The starting design was a nanobody set against an RNA-binding S4 domain-containing protein from a candidate division Zixibacteria bacterium. No experimental measurements were used, so every structure and binding effect here is a computational prediction.

Target: MRIDDYLSTVFLIKRRTVAKDWIQAGKVRLNGGRTKPGHDVNAGDLIEIYYKNHKLKVEVLEVPGKSIPKAQAENYYKPIEDLEV

Starting nanobody: QVQLVESGGGLVQAGGSLRLSCAASRRDVLLLAMAWFRQAPGKEREFVAKIQLFSGITTYGDSVKGRFTISRDNAEYLVYLQMDSLKPEDTAVYYCAARIHLTDDDSPEEYDYWGQGTQVTVSS

The predicted pose of the binder on its target:
């Protein structure tokens, strides 16, 4: 699953188009490096998201095969670090 | 579907204190932040305070900074707003809100779940 699709599918970013824009603006890191909206994500990956004056780091637990209920989002990622920057 | 229930509103004299509570009805949804907003008659809904639920990092609106404290009890999925040194200008309906996504702003549109509100009235 593409990282732009993943981030919206697990509800971390509201819409896929917003996720794409944030990735293209350099606000999203994958395993410590720059990424592209079409880059695939895998279980165990680390995603860092810079938004306003914060950085959230999450671990990918599982990649969904399709749309998921909001109640299941905790099965897919785990917050590791949440900082002011 | 998450339902948020506020409690603890009421009447208080200026200089007094109140503590508001917000309980989430479902604990299986991964909430990223919870916030308090308020709305006085004839005014727009105003950001009061936010807590990021993983880290406990808090943010306050300028009008309440130093007087209000937001806190959480993770075991109960409860968020509190301790309101000290209350002023007549703090009179409003206070709303609990929660969001499941990241955002660059704390406008009301960015919050996914809302309570029904609790009235706080501060008399002079």
């Amino acid at each position: 699953m593409r990282i732009d699709d993943y981030l919206s599918t697990v509800f971390l970013i509201k819409r896929r188009t917003v996720a794409k824009d944030w990735i293209q603006a350099g606000k999203v890191r994958l395993n410590g490096g720059r990424t592209k909206p079409g880059h695939d994500v895998n279980a165990g990956d680390l995603i860092e998201i810079y938004y306003k004056n914060h950085k959230l780091k999450v671990e990918v637990l599982e990649v969904p095969g399709k749309s998921i209920p909001k109640a299941q989002a905790e099965n897919y990622y785990k917050p590791i670090e949440d900082l002011e920057v | 579907q998450v339902q948020l229930v506020e409690s603890g509103g009421g009447l208080v004299q200026a200089g007094g204190s109140l503590r508001l509570s917000c309980a989430a009805s479902r604990r299986d949804v991964l909430l990223l932040a919870m916030a308090w907003f308020r709305q006085a008659p004839g005014k727009e809904r105003e950001f009061v305070a936010k807590i990021q639920l993983f880290s406990g990092i808090t943010t306050y609106g300028d009008s309440v900074k130093g007087r209000f404290t937001i806190s959480r009890d993770n075991a109960e999925y409860l968020v509190y707003l301790q309101m000290d040194s209350l002023k007549p200008e703090d009179t409003a309906v206070y709303y609990c809100a929660a969001r499941i996504h990241l955002t660059d702003d704390d406008s009301p549109e960015e919050y996914d779940y809302w309570g029904q509100g609790t009235q706080v009235t501060v008399s002079s």

Numbering runs sequentially along each chain, without an antibody scheme. The binder's CDR1 lay against target Ala71, Glu74 and Tyr77, while CDR2 followed the strand from Pro79 to Glu84. CDR3 ran along the target's loop from Phe11 to Lys14, placing binder Leu102 among hydrophobic side chains and binder Asp104 beside target Lys27. This design was the first baseline.

The first mutant, with tyrosine in place of Asp28 and asparagine in place of Phe54, was predicted to underperform the baseline. Tyr28 rested against target Glu74 and Asn54 hydrogen-bonded to target Asp82, but the phenylalanine's contacts with Pro79, Ile80 and Glu81 disappeared. The new contacts may not have repaid the loss of that broad ring.

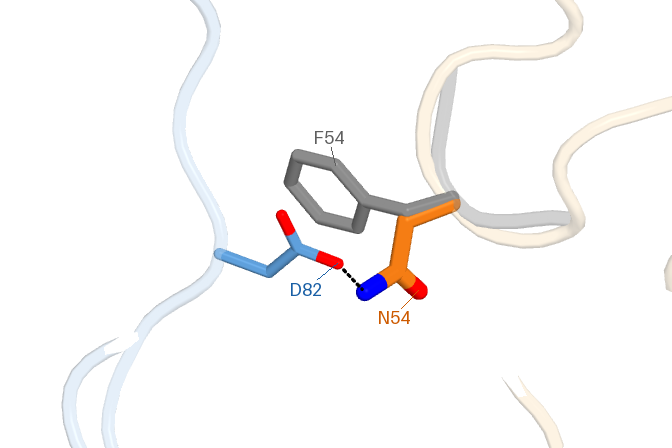
Asparagine in place of Phe54 near target Asp82, with the old binder laid onto the new pose, the old side chain gray, the new one orange and target residues blue. Dashes in these pictures mark polar contacts in a single prediction; the description keeps to bonds found in a majority of the models.

With tyrosine in place of Asp104, the binder was predicted to bind far less tightly. The aspartate had formed a salt bridge with target Lys27 and a hydrogen bond to the backbone of Lys52. The mutant could not be placed reliably, perhaps because a bulky, neutral ring suited neither interaction.

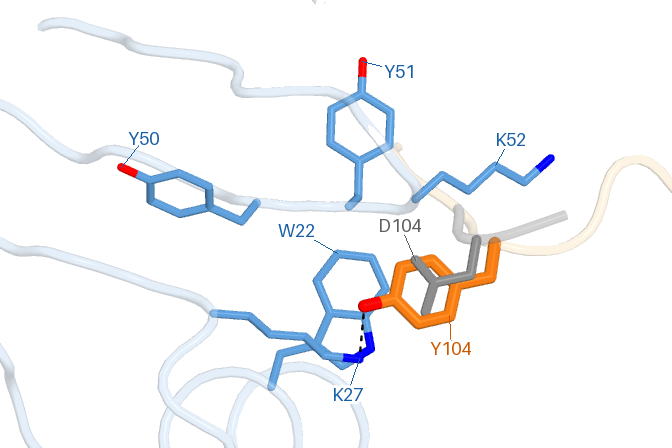
Tyrosine in place of Asp104, with target Trp22, Lys27, Tyr51 and Lys52.

Predicted affinity fell sharply with arginine in place of Gln52 and phenylalanine in place of His101. Gln52 had hydrogen-bonded to target Tyr51 and Asp82, while His101 had lain against Ile13 and Lys14. Both replacements were larger, so crowding was plausible, but no dependable pose emerged to show it.

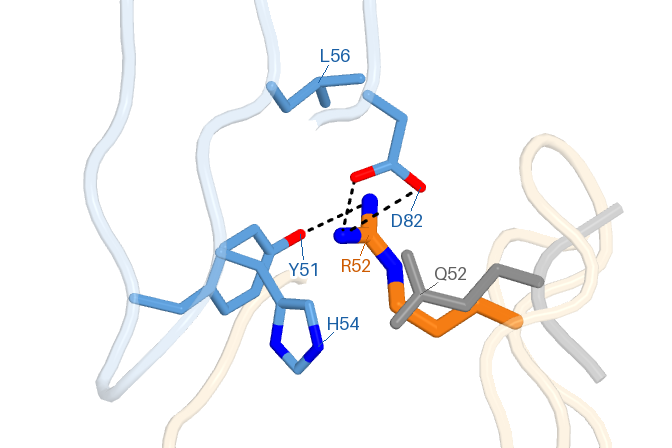
Arginine in place of Gln52, with target Tyr51, His54, Leu56 and Asp82.

Assessed next, asparagine in place of Asp104 with arginine in place of Tyr113 was predicted to fall far short of the baseline. Its pose was uncertain. Asparagine kept the aspartate's size but removed the charge that had paired with target Lys27. Tyr113 had only grazed target Lys70, though an arginine there might have been repelled.

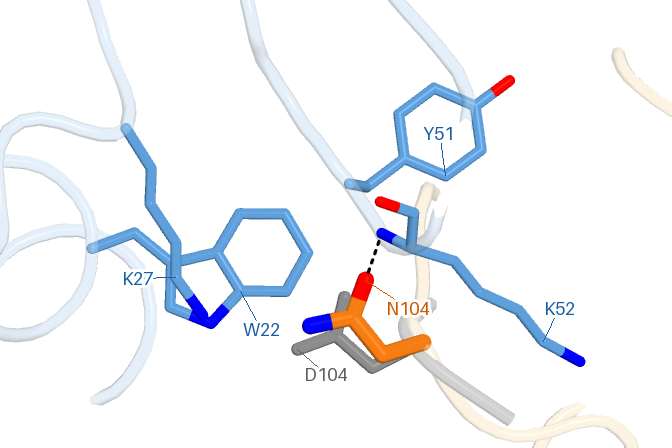
Asparagine in place of Asp104, with target Trp22, Lys27, Tyr51 and Lys52.

With tyrosine in place of Leu30 and lysine in place of Ser55, modelled binding was much weaker. Leu30 had rested on target Glu74 and Tyr77, and Ser55 had hydrogen-bonded to Asp82. Lysine might seem a natural partner for aspartate, but its length may not have suited the serine's spot. No convincing placement was found, and either mutation could have been responsible.

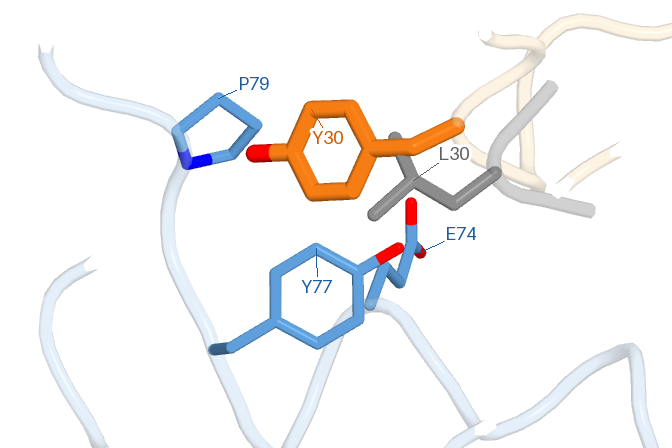
Tyrosine in place of Leu30, with target Glu74, Tyr77 and Pro79.

Predicted affinity stayed about the same with serine in place of Thr103. Both side chains only brushed target Trp22 and Tyr51, so the missing methyl group apparently mattered little. The baseline kept its threonine.

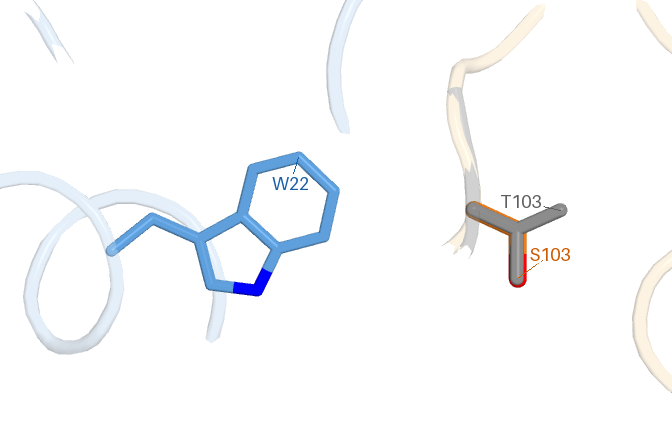
Serine in place of Thr103, with target Trp22.

Arginine in place of Leu30 gave a mutant predicted to outperform the baseline. It kept the contacts with target Glu74 and Tyr77, reached Pro79 and added a hydrogen bond to the Tyr77 backbone. Its long stem could evidently do the leucine's job while its tip donated a bond. This became the baseline.

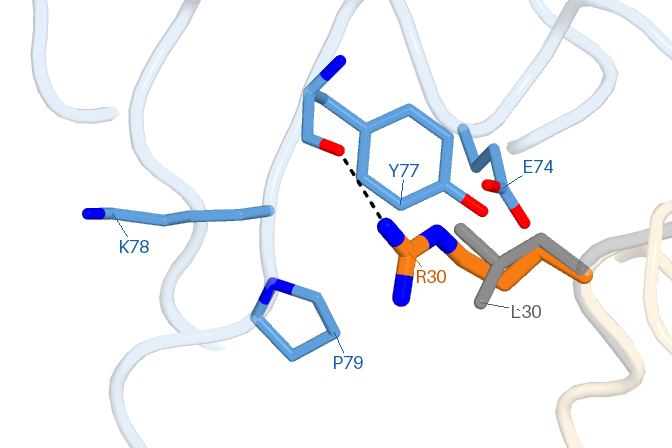
Arginine in place of Leu30, with target Glu74, Tyr77, Lys78 and Pro79.

With asparagine in place of Gln52 and glutamine in place of Glu110, the binder was expected to bind far less tightly. The shorter Asn52 hydrogen-bonded to target Asp82 instead of Tyr51, and binder Ser55 lost its own bond to Asp82. Position 110 lost its faint contact with target Lys14, and binder Lys50 came near the like-charged target Lys52. Any of these shifts could have contributed.

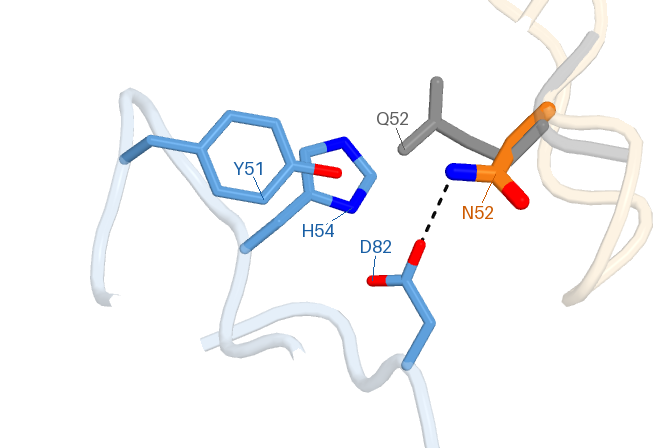
Asparagine in place of Gln52, with target Tyr51, His54 and Asp82.

Predicted affinity went up with isoleucine in place of Val29 and serine in place of His101. Ile29 sat on target Ala71, as valine had. Ser101 kept the contacts with Ile13 and Lys14 and added a hydrogen bond to the Phe11 backbone. Binder Asp112 also gained a salt bridge with target Lys14, and binder Asp104 met Trp22. A smaller residue may have let CDR3 settle better, although neither mutation was tested alone. Both were carried forward.

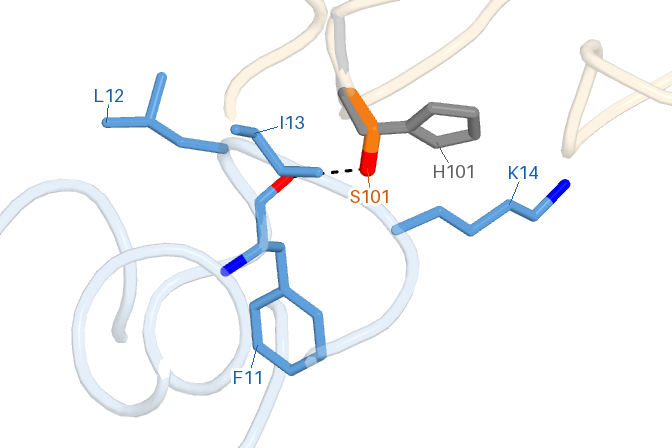
Serine in place of His101, with target Phe11, Leu12, Ile13 and Lys14.

The mutant carrying valine in place of Arg26 and asparagine in place of Thr103 was predicted to perform far below the baseline. It had no trustworthy pose. The original residues had made only glancing contact, Arg26 with target Ala71 and Thr103 with Trp22 and Tyr51, so the contacts did not explain the drop.

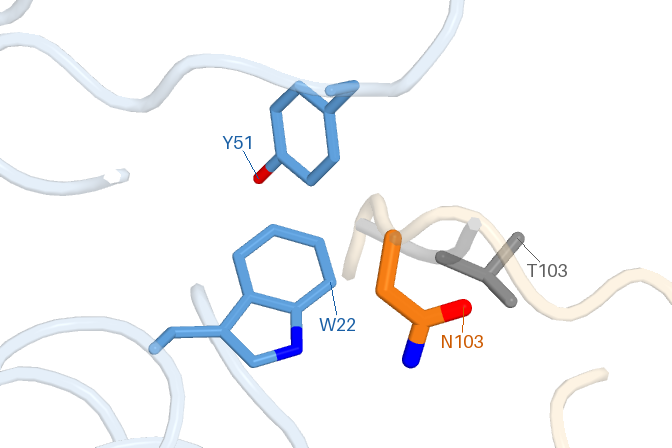
Asparagine in place of Thr103, with target Trp22 and Tyr51.

With glycine in place of Arg30 and serine in place of Thr103, computed binding weakened greatly. Glycine hardly reached target Glu74 and Tyr77, losing both the Pro79 contact and the arginine's hydrogen bond. Binder Asp28 also approached the like-charged Glu74. Since Ser103 alone had been neutral earlier, removing the arginine was the likelier cause.

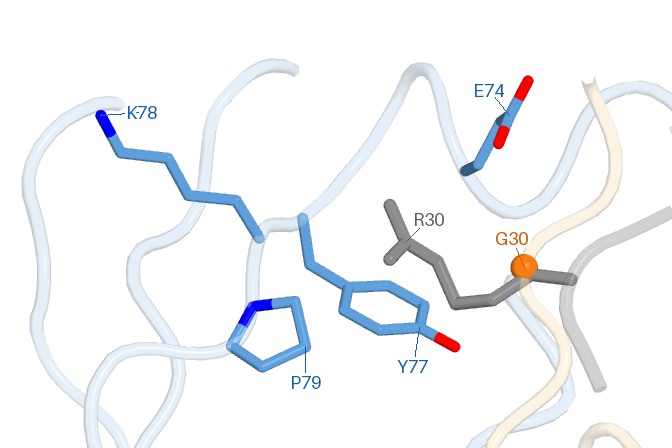
Glycine in place of Arg30, with target Glu74, Tyr77, Lys78 and Pro79.

Predicted affinity rose with glycine in place of Thr59 and glutamine in place of Leu102. Position 59 lost a marginal contact with target His54. Gln102 kept the backbone-to-backbone hydrogen bond with target Leu12 and lay against Leu12, Tyr51 and Leu56, but left Trp22 and Ile49. Binder Asp104 gained contact with Tyr51 and Lys52, and binder Phe54 with Asp82, while Gln52 lost its hydrogen bonds. This trade did not clearly explain the gain. Both mutations entered the baseline.

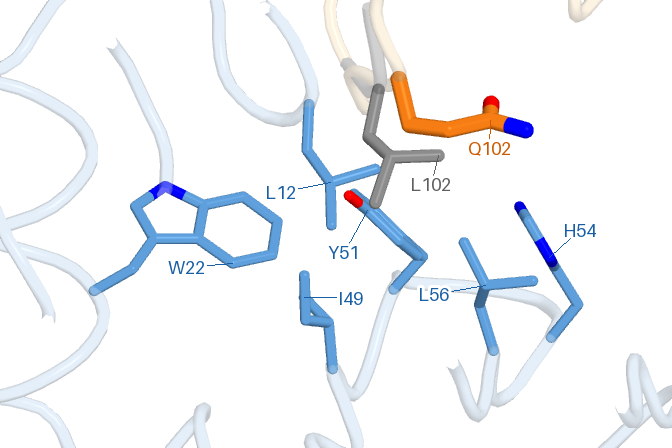
Glutamine in place of Leu102, with target Leu12, Trp22, Ile49, Tyr51 and Leu56.

Threonine in place of Ser55, together with glycine in place of Asp104, was predicted to leave the binder far behind the baseline. The pose was unreliable. Glycine removed a side chain that had nestled against target Trp22, Tyr51 and Lys52, and threonine's extra methyl may have disturbed the bond to Asp82. Their effects could not be separated.

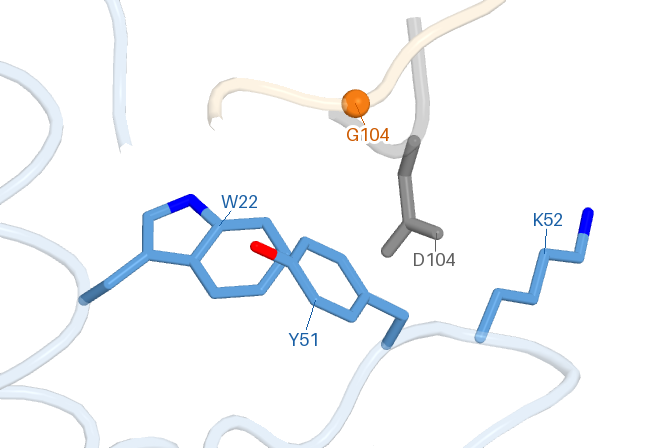
Glycine in place of Asp104, laid onto the earlier design's pose, with target Trp22, Tyr51 and Lys52.

With valine in place of Phe54, the binder was predicted to bind much less tightly. Valine still touched target Glu81 and Asp82 but not Pro79 or Ile80, and binder Ser55 lost its hydrogen bond to Asp82. As with asparagine earlier, a smaller side chain seemed unable to cover this strand, even when hydrophobic.

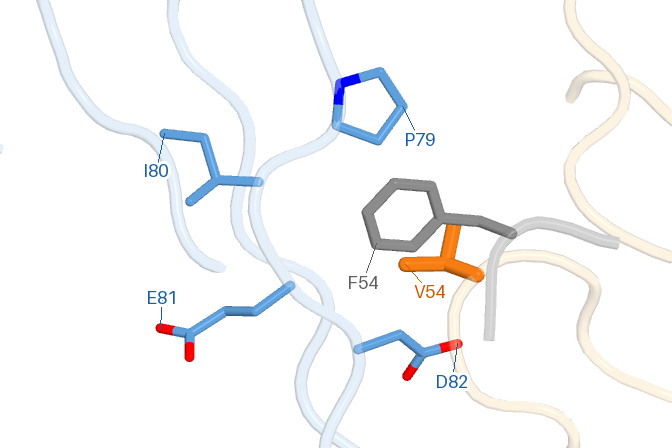
Valine in place of Phe54, with target Pro79, Ile80, Glu81 and Asp82.

Predicted affinity went down with leucine in place of Gln102 and serine in place of Thr103. Leucine regained target Trp22 and Ile49, but binder Asp104 lost contact with Tyr51, and binder Phe54 with Asp82. Given the serine's earlier neutrality, this suggested that glutamine suited the surrounding interface better, despite making less hydrophobic contact.

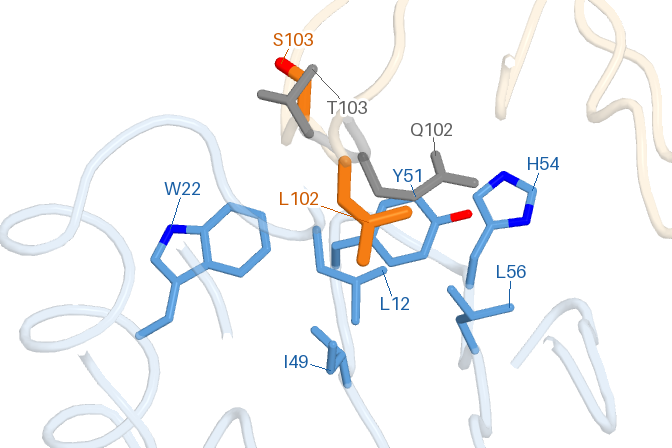
Leucine in place of Gln102 and serine in place of Thr103, with target Leu12, Trp22, Ile49, Tyr51 and Leu56.

Assessed together, leucine in place of Arg30 and leucine in place of Gln102 were predicted to underperform the baseline by a wide margin. Leu30 still touched target Glu74 and Tyr77 but could not make the arginine's hydrogen bonds to the Ala73 and Tyr77 backbone. Leu102 again reached Trp22 and Ile49, and binder Asp104 recovered its salt bridge with Lys27, apparently without making up the loss.

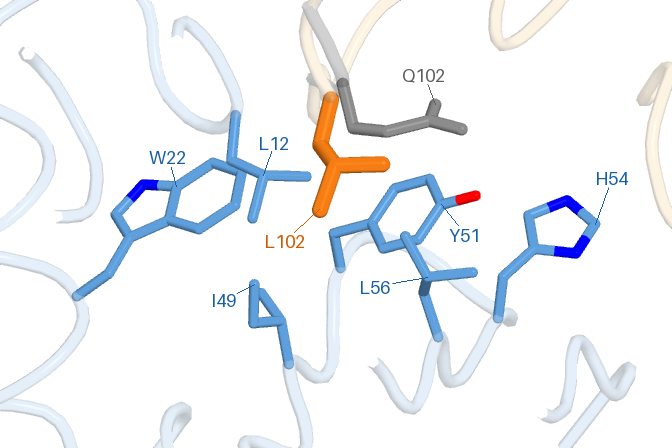
Leucine in place of Gln102, with target Leu12, Trp22, Ile49, Tyr51 and Leu56.

The best design overall carried Ile29, Arg30, Gly59, Ser101 and Gln102. It was predicted to bind far better than the start, with a confidently modelled interface.

Final nanobody: QVQLVESGGGLVQAGGSLRLSCAASRRDIRLLAMAWFRQAPGKEREFVAKIQLFSGITGYGDSVKGRFTISRDNAEYLVYLQMDSLKPEDTAVYYCAARISQTDDDSPEEYDYWGQGTQVTVSS

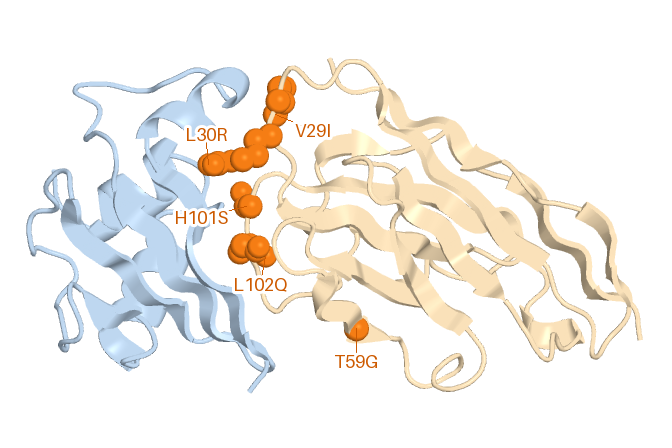
The whole final complex, with the target pale blue, the binder pale orange and side chains that differ from the start as orange spheres.

The predictions favored a binder that combined close contact with hydrogen bonds to the target's backbone. In CDR1, that meant arginine at position 30, bonding to target Ala73 and Tyr77. In CDR2, it meant a broad phenylalanine at 54 across target Pro79 to Asp82, beside a small serine at 55 bonding to Asp82. In CDR3, it meant serine at 101 and, more tentatively than a single mutation could have shown, glutamine at 102, holding the backbone of target Phe11 and Leu12. Aspartate was favored at 104, against target Trp22, Tyr51 and Lys52, while binder Glu110 and Asp112 complemented target Arg15 and Lys14. The support for Ile29, Gly59 and Ser101 came only from paired mutations.

The predictions argued against shrinking positions 30 or 54, replacing Asp104, or assuming that a more hydrophobic residue at 102 would help. Every mutant altering Gln52 or Ser55 also fared poorly, though always alongside another mutation.